Student: A cysteine from a Cys-x-x-Cys motif lies in the site on our target, a glutaredoxin family protein from Macrococcus.

The target reads: MTNKLPILFTTKSCTQCQALKAQLALNNIEVEIVDAEEHPIKAAEYEVGFKVPHLVAENGDRFIGGGEGMRYISEKLGGKR

The starting antibody Fv reads: VH: QVQLVQSGAEVKKPGSSVKVSCKASGGTSDYYIISWVRQAPGQGLEWMGWIFPAFGLTNYAQKFQGRVIITADESSNTAYMELNSLKSEDTAVYYCAKHDFYDYSYYDDDDSYENDIWGQGTMVTVSS VL: DIVLTQTPLSLPVSLGDQASISCRSSQSVVDDDDGTAFHWYLQKPGQSPKLLIYKVSNRVSGVPDRFSGSGSGTDFTLKISRVEAEDLGVYFCSQDVFLLGVTFGAGTKLELK

Co-folded model of the target and the binder:
Amino acid sequence: MTNKLPILFTTKSCTQCQALKAQLALNNIEVEIVDAEEHPIKAAEYEVGFKVPHLVAENGDRFIGGGEGMRYISEKLGGKR
Amino acid sequence: QVQLVQSGAEVKKPGSSVKVSCKASGGTSDYYIISWVRQAPGQGLEWMGWIFPAFGLTNYAQKFQGRVIITADESSNTAYMELNSLKSEDTAVYYCAKHDFYDYSYYDDDDSYENDIWGQGTMVTVSS
Amino acid sequence: DIVLTQTPLSLPVSLGDQASISCRSSQSVVDDDDGTAFHWYLQKPGQSPKLLIYKVSNRVSGVPDRFSGSGSGTDFTLKISRVEAEDLGVYFCSQDVFLLGVTFGAGTKLELK
Repeated sequence: MTNKLPILFTTKSCTQCQALKAQLALNNIEVEIVDAEEHPIKAAEYEVGFKVPHLVAENGDRFIGGGEGMRYISEKLGGKR
Repeated sequence: QVQLVQSGAEVKKPGSSVKVSCKASGGTSDYYIISWVRQAPGQGLEWMGWIFPAFGLTNYAQKFQGRVIITADESSNTAYMELNSLKSEDTAVYYCAKHDFYDYSYYDDDDSYENDIWGQGTMVTVSS
Repeated sequence: DIVLTQTPLSLPVSLGDQASISCRSSQSVVDDDDGTAFHWYLQKPGQSPKLLIYKVSNRVSGVPDRFSGSGSGTDFTLKISRVEAEDLGVYFCSQDVFLLGVTFGAGTKLELK
């Protein structure tokens, strides 16, 4: 069975998107990054709703906004402890 | 309107530690970052690290790694910066700064840099 | 590590003068995928630093339009078209990298002749 990556929808002007990308990389969390302005059909298929950063997890859960993106990272690392 | 209020000035001996507090008041968002920045007398600004209080995530500047501990207490909206093994070179004003970092933006919106708010600063003097 | 070099370190002016402050980064900040952001702060005497211009050229709300930022690559400039007394203080350039770290320049003191 092939594991799917979480998908992060971003735009170039989105500062929180860039911060979230950096935090994902720092924590070694692999993600498919999609520029929502360059790929509007895919963004529509995933119901991004013009809101970035927008992370769709492997199980389909949605994390909309920079803080929600950081919550996703925290959960991948085993929570707050 | 949000304010950051820091603890009062401290005079410390070399080899001791200092813990500076930074309390956010006036309505805070659920997700934000608190950064700590210091300024030695007559010198520039030096970033020390930050904390994301909601998740306890921290990043420290390499220079301070191993000497600085940044913590937060969400129940009191207070962040703390503790600097250990103090030397005279650590004499500085220590600032906290808050950055909101949690909401989404629409594709053509600007970001939230407009919410960059600083505390009043805490003078820490290290002398024998 | 990124180093920001500000020039001049001291800028004596008369009120009404045009002022220009330069900041040079040791590494380019124009990588499209890097997300590096370049900013200017003003610290007035006895006060905390305040963000003045973010992302090279964007003025924070309430900042007068006599302030303008420009630049690309490694070279960035802050200009004040007509200096007023309230503009005096120390100006710092700043570069952050996705909130992984923040670097500040050494500062430029804008002061009366």

Tutor: That is Cys14, in a loop beside the helix bearing Thr15 to Leu26. Another helix presents Met70. Numbering is sequential along each chain, and residues without a VH or VL label are the target's. Every structure and outcome here is computed, with no affinity measured.

Student: Take VH lysine in place of Trp50, glutamine in place of Tyr102 and phenylalanine in place of Tyr104.

Tutor: VH Trp50 touches Gln23, the VH Tyr102 backbone hydrogen-bonds to Gln16, and VH Tyr104 meets Lys51 and Ile64. The combination is predicted to be very harmful. No reliable pose emerges, so blame cannot be divided.

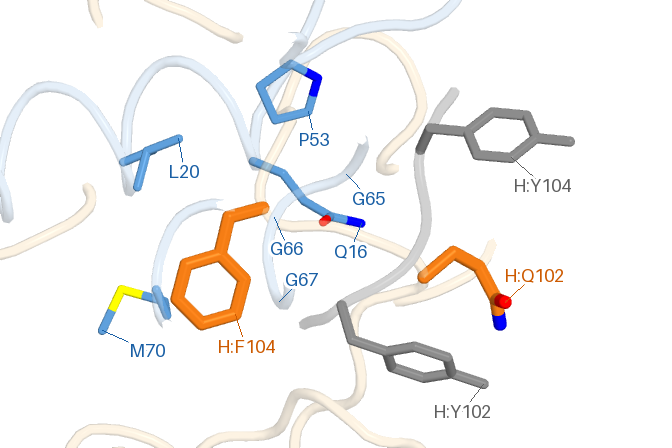
VH Phe104 and Gln102, overlaid on the template's pose near Gln16 and Met70, with old side chains gray, new ones orange and target residues blue. Throughout, dashed lines are the polar contacts of just the one model drawn; the text follows the consensus of the predictions, so the two can differ.

Student: What about VL arginine in place of Leu99?

Tutor: The leucine, in CDR-L3, only grazes Ala19, yet this mutation alone is predicted to be severely damaging. The pose becomes uncertain; perhaps a long, charged side chain suits the nearby alanines and leucine poorly.

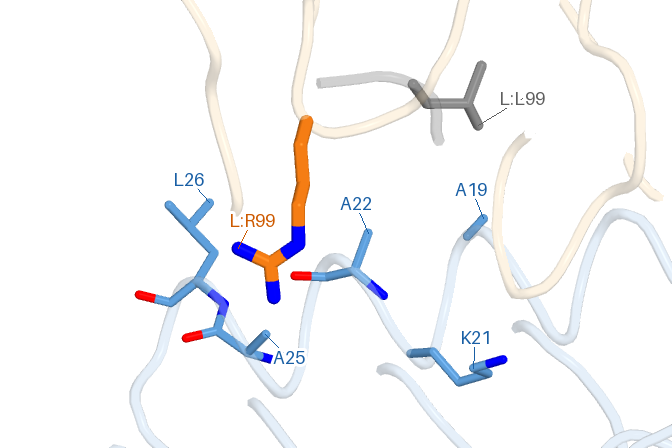
VL Arg99, overlaid on the template's pose near Ala19, Ala22 and Leu26.

Student: Suppose VH takes glutamate in place of Tyr31 and phenylalanine in place of Ser105, and VL serine in place of Phe98.

Tutor: VH Tyr31 touches Gly67 and hydrogen-bonds to Glu68, VH Ser105 pairs backbones with Val52, and VL Phe98 covers Gln18 and Ala19. This is predicted to be highly damaging, leaving no dependable structure. Repulsion from Glu68 may contribute.

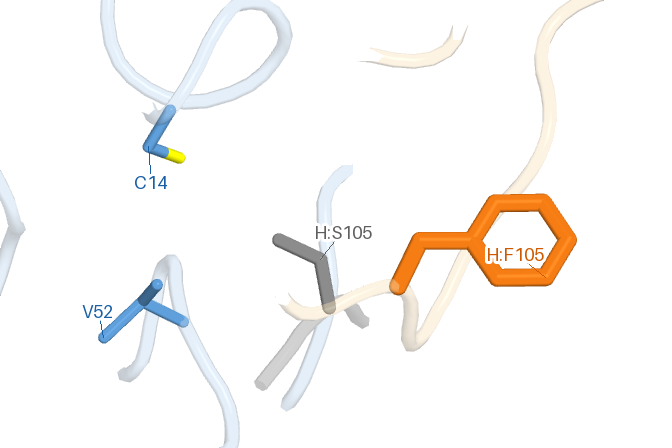
VH Phe105 with Cys14 and Val52.

Student: And VH tyrosine in place of Phe55, glutamate in place of Asp103 and aspartate in place of Tyr104?

Tutor: VH Phe55 rests against Met70, Arg71 and Ser74, VH Asp103 skims Gln16, Gly65 and Gly66, and VH Tyr104 meets Lys51 and Ile64. The mutant is predicted to be harmful. Its placement is too uncertain to show why.

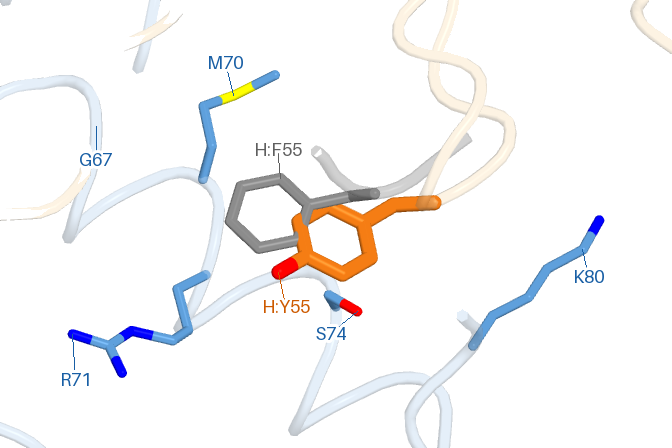
VH Tyr55 with Met70, Arg71 and Ser74.

Student: How does VH asparagine in place of Ser105 fare?

Tutor: That CDR-H3 serine makes the backbone hydrogen bond with Val52. The mutation is predicted to be helpful and enters the template, our best design so far. The bond survives, and VH Asp110 gains one to the Thr15 backbone. A slightly larger polar side chain may settle the loop.

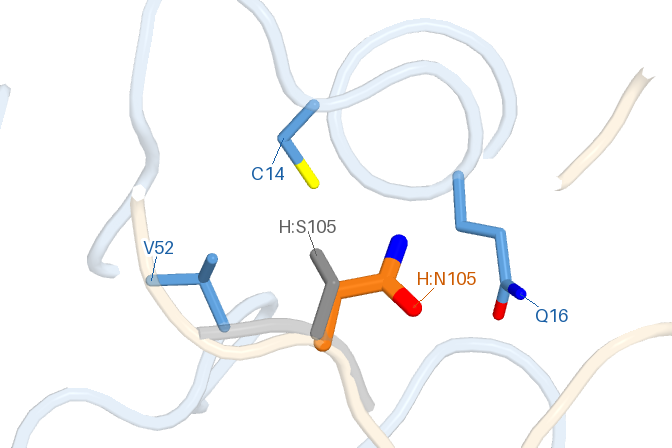
VH Asn105 with Cys14, Gln16 and Val52.

Student: Consider VH methionine in place of Phe55 and lysine in place of Asp110.

Tutor: VH Phe55 lies on the Met70 helix, while VH Asp110 touches Ser13 and hydrogen-bonds to Thr15. The pair is predicted to be very damaging, with no trustworthy pose. Lysine's side chain cannot accept hydrogen bonds as aspartate's does, which may matter.

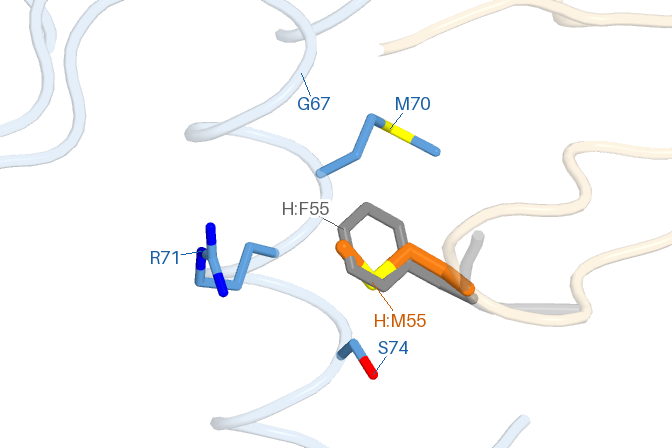
VH Met55 with Met70, Arg71 and Ser74.

Student: What of VH arginine in place of Phe52 and leucine in place of Phe55, with VL leucine in place of Asp32?

Tutor: Both phenylalanines contact Met70, and VL Asp32 brushes Lys12. These changes are predicted to be strongly harmful. The arrangement is unresolved, though stripping both rings from Met70 could be costly.

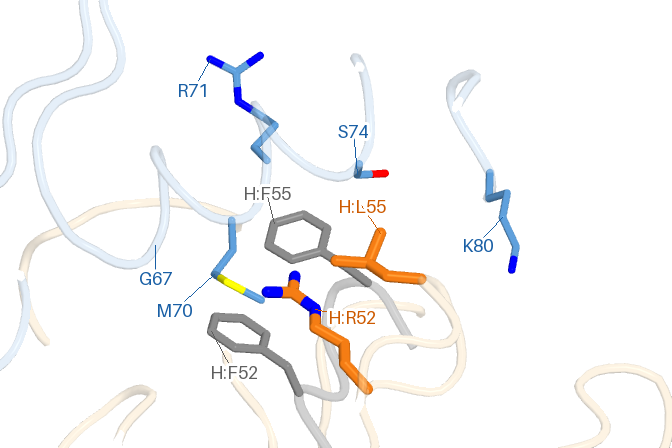
VH Leu55 and Arg52 with Met70 and Arg71.

Student: Take VH glutamine in place of Phe55 and VL leucine in place of Gly35.

Tutor: The phenylalanine covers Met70, Arg71 and Ser74; the glycine makes no lasting contact. Together the mutations are predicted to be advantageous, and both join the template. VH Gln55 still touches Met70 and Arg71, hydrogen-bonds to the Gly67 backbone, and bonds to Ser74 through its own backbone. VL Leu35 reaches Ser13, Thr15 and Gln18. Either gain might offset VH Tyr31 losing its bond to Glu68.

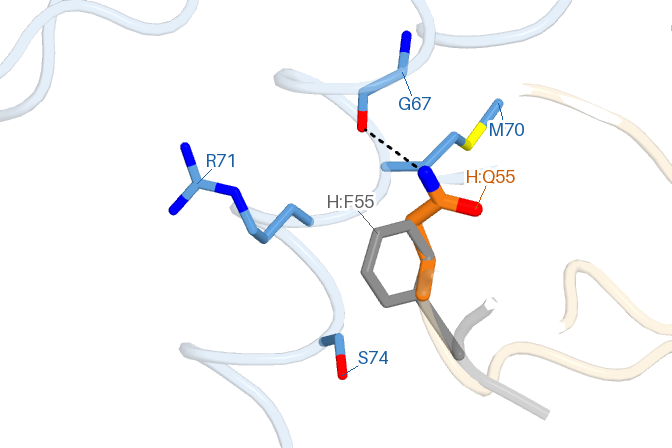
VH Gln55 with Gly67, Met70, Arg71 and Ser74.

Student: How about VH asparagine in place of Trp50 and lysine in place of Asp103, plus VL threonine in place of Asp31?

Tutor: VH Trp50 touches Gln23, VH Asp103 pairs backbones with Gly66, and VL Asp31 has no steady partner. This mutant is predicted to be helpful and becomes the template. VH Asn50 and VL Thr31 make no steady contact, while VH Leu57 reaches Gln23. VH Lys103 just grazes Glu68, so a better charge match is plausible but unproven.

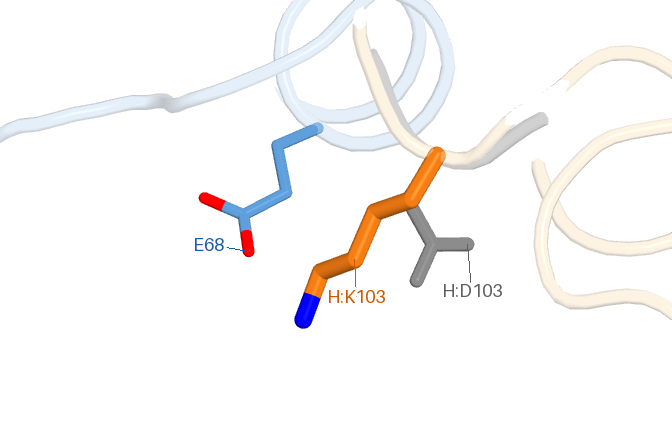
VH Lys103 with Glu68.

Student: And VH methionine in place of Leu57 with asparagine in place of Asp109?

Tutor: VH Leu57 nestles against Gln23, Met70 and Ile73; VH Asp109 skims Ser13. Though conservative, the pair is predicted to be very harmful. The methionine keeps those partners, but the asparagine loses Ser13, VH Asn59 its hydrogen bond to Gln23, and VL Phe98 its contact with Thr15. Small shifts may spread to neighbours.

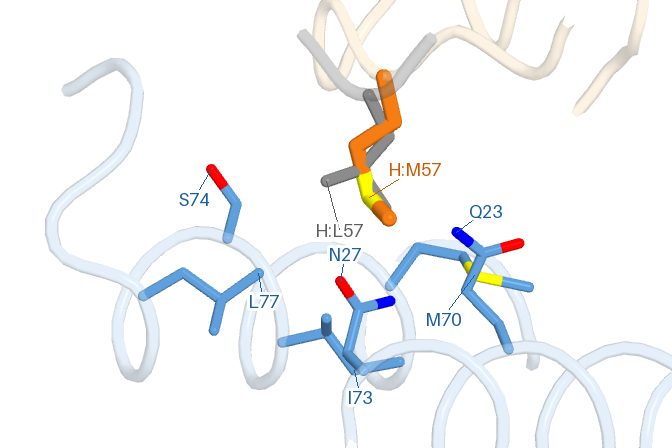
VH Met57 with Gln23, Met70 and Ile73.

Student: Suppose we have VH isoleucine in place of Phe52 and VL arginine in place of Leu100.

Tutor: VH Phe52 contacts Met70, and VL Leu100 contacts Ala22 and Gln23. The result is predicted to be severely damaging, without a credible pose. Losing the ring or putting charge on a largely nonpolar helix face could be responsible.

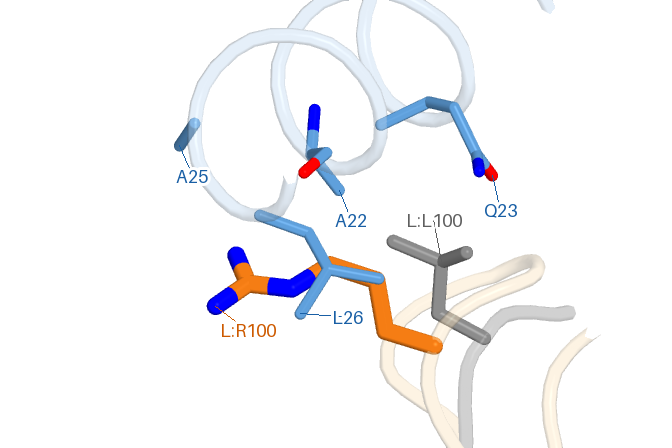
VL Arg100, overlaid on the template's pose near Ala22, Gln23 and Leu26.

Student: What about VL glycine in place of Phe98 and proline in place of Leu100?

Tutor: VL Phe98 touches Thr15 and Ala19, and VL Leu100 touches Ala22 and Gln23. The pair is predicted to be advantageous and carries forward. The glycine has no steady contact, and the proline meets Leu26. In CDR-L1, VL Thr31 reaches Gln18, while the VL Asp33 and Asp34 backbones hydrogen-bond to Ser13. A slimmer CDR-L3 may let that loop approach.

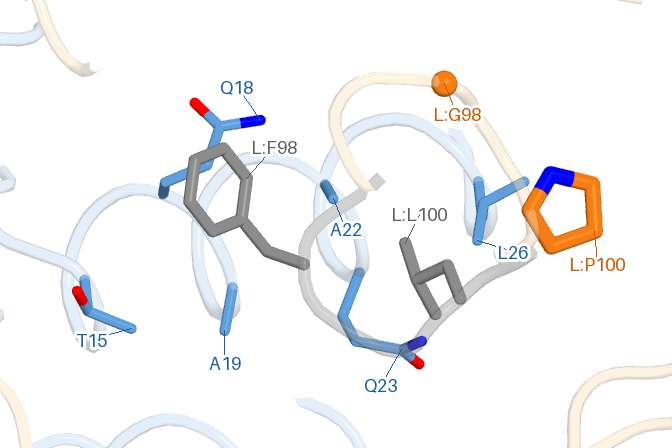
VL Pro100 and Gly98 with Thr15, Ala19, Ala22 and Leu26.

Student: Consider VH tryptophan in place of Phe52 and glycine in place of Tyr106, with VL threonine in place of Asp34.

Tutor: VH Phe52 meets Gln23 and Met70, VH Tyr106 meets Phe50, and VL Asp34 bonds to Ser13. The set is predicted to be highly damaging. No pose is convincing, but glycine would give up the aromatic contact with Phe50.

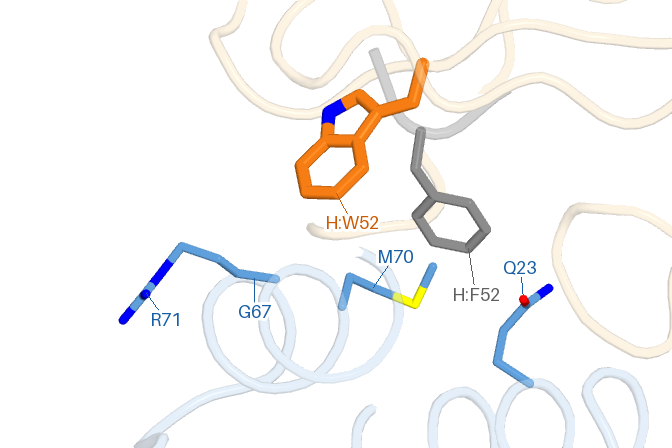
VH Trp52 with Gln23 and Met70.

Student: How do VH tyrosine in place of Gly56 and leucine in place of Tyr104 fare?

Tutor: The glycine has no regular partner, and VH Tyr104 leans on Lys51. They are predicted to be very harmful. VH Tyr56 reaches Arg81, and VH Leu104 touches Lys51, Ile64 and Gly65. However, VH Tyr102 and Asn105 lose their hold on Gln16, and VH Tyr106 leaves Phe50, suggesting that CDR-H3 shifts unfavorably.

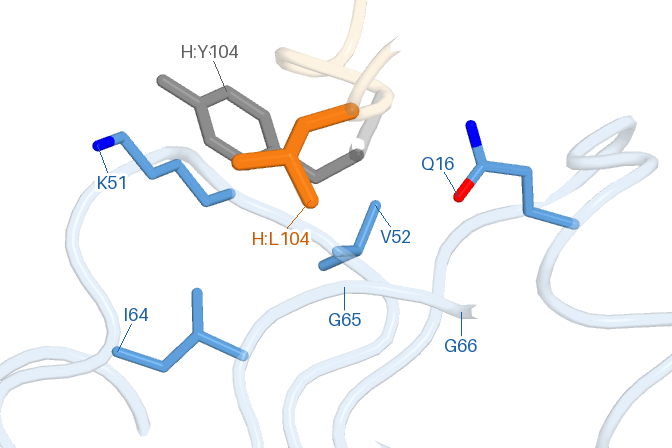
VH Leu104 with Lys51, Ile64 and Gly65.

Student: Take VH lysine in place of Gln55, arginine in place of Gly56 and glutamine in place of Asn105.

Tutor: VH Gln55 bonds to Gly67 and Ser74, VH Gly56 has no steady contact, and VH Asn105 touches Cys14 and Gln16 while bonding to Val52. This is predicted to be severely damaging. The pose is unreliable, though added positive charge near Arg71 and Arg81 is one suspect.

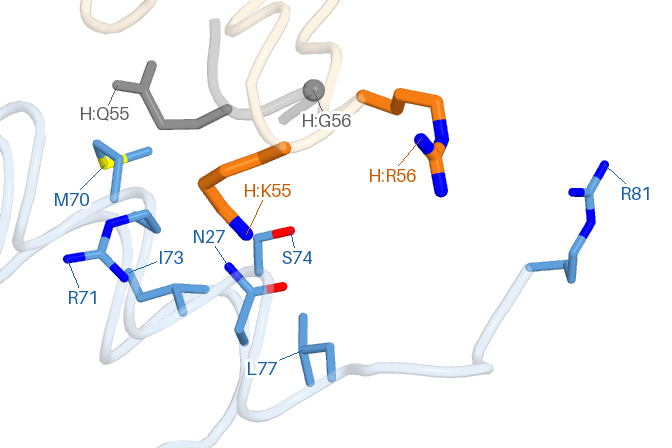
VH Lys55 and Arg56 with Met70, Arg71 and Arg81.

Student: And VH tryptophan in place of Tyr106 with VL glutamine in place of Thr31?

Tutor: The tyrosine touches Phe50 and the threonine Gln18. Enlarging both is predicted to be strongly harmful. Crowding is possible, but there is no secure structure to confirm it.

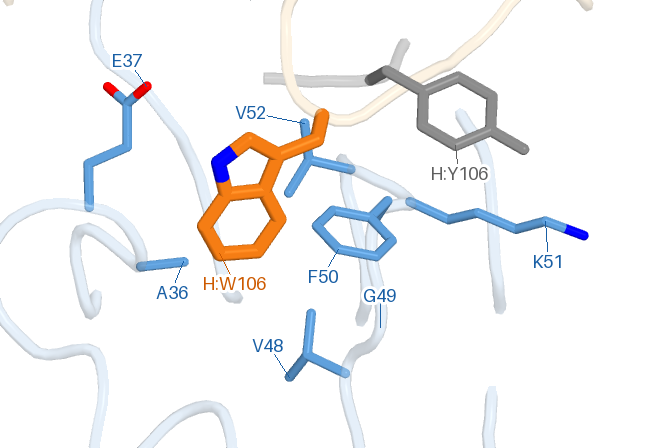
VH Trp106 with Phe50 and Lys51.

Student: What of VH serine in place of Lys103 and isoleucine in place of Tyr107?

Tutor: VH Lys103 skims Gln16 and the stretch from Ile64 to Glu68. VH Tyr107 contacts Thr11, Ala36, Glu37, Phe50 and Val52, pairing backbones with Phe50. The mutant is predicted to be very damaging. Serine misses Glu68, isoleucine loses only Ala36, and VL Asp34 drops its bond to Ser13. Poorer filling of the tyrosine's pocket may contribute.

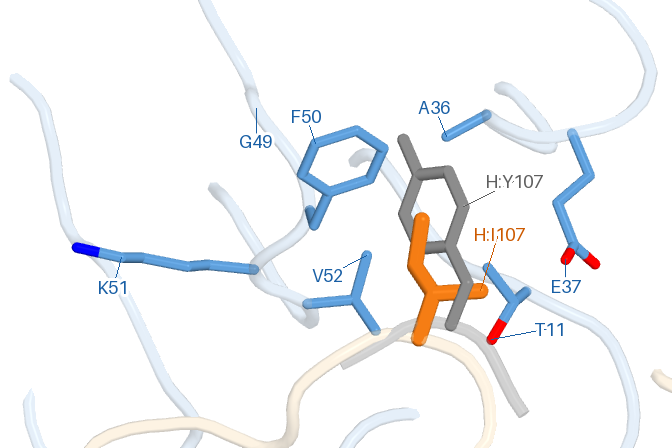
VH Ile107 with Thr11, Ala36, Glu37, Phe50 and Val52.

Student: Which design is best overall?

Tutor: The template carrying VH Asn50, Gln55, Lys103 and Asn105 with VL Thr31, Leu35, Gly98 and Pro100. It has a confidently modelled interface and is predicted to be far better than the start.

Its sequences are: VH: QVQLVQSGAEVKKPGSSVKVSCKASGGTSDYYIISWVRQAPGQGLEWMGNIFPAQGLTNYAQKFQGRVIITADESSNTAYMELNSLKSEDTAVYYCAKHDFYKYNYYDDDDSYENDIWGQGTMVTVSS VL: DIVLTQTPLSLPVSLGDQASISCRSSQSVVTDDDLTAFHWYLQKPGQSPKLLIYKVSNRVSGVPDRFSGSGSGTDFTLKISRVEAEDLGVYFCSQDVGLPGVTFGAGTKLELK

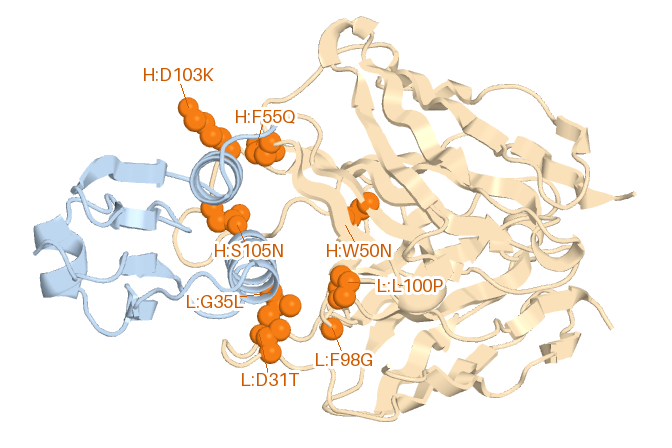
The final complex, with the target pale blue, the binder pale orange and side chains that differ from the start as orange spheres.

Student: So what does this target want?

Tutor: The predictions favor a CDR-H3 that pairs backbones with Phe50 and Val52, with asparagine at VH 105 beside Cys14 and tyrosines at VH 104, 106 and 107. Around Met70 they favor VH Tyr31, Phe52 and Leu57, plus a neutral hydrogen-bonding glutamine at VH 55. They also favor CDR-L1 backbone bonds to Ser13, a salt bridge from VL Asp33 to Lys21, and nonpolar VL Leu99 and Pro100 against Leu26.

They argue against arginine at VL 99 and, more tentatively, arginine at VL 100, anything bulkier than asparagine at VH 105, or replacing VH Phe52, Gly56 or those CDR-H3 tyrosines. Only VH Asn105 and VL Arg99 appear as lone mutations, so the other preferences rest on combinations and modelled contacts.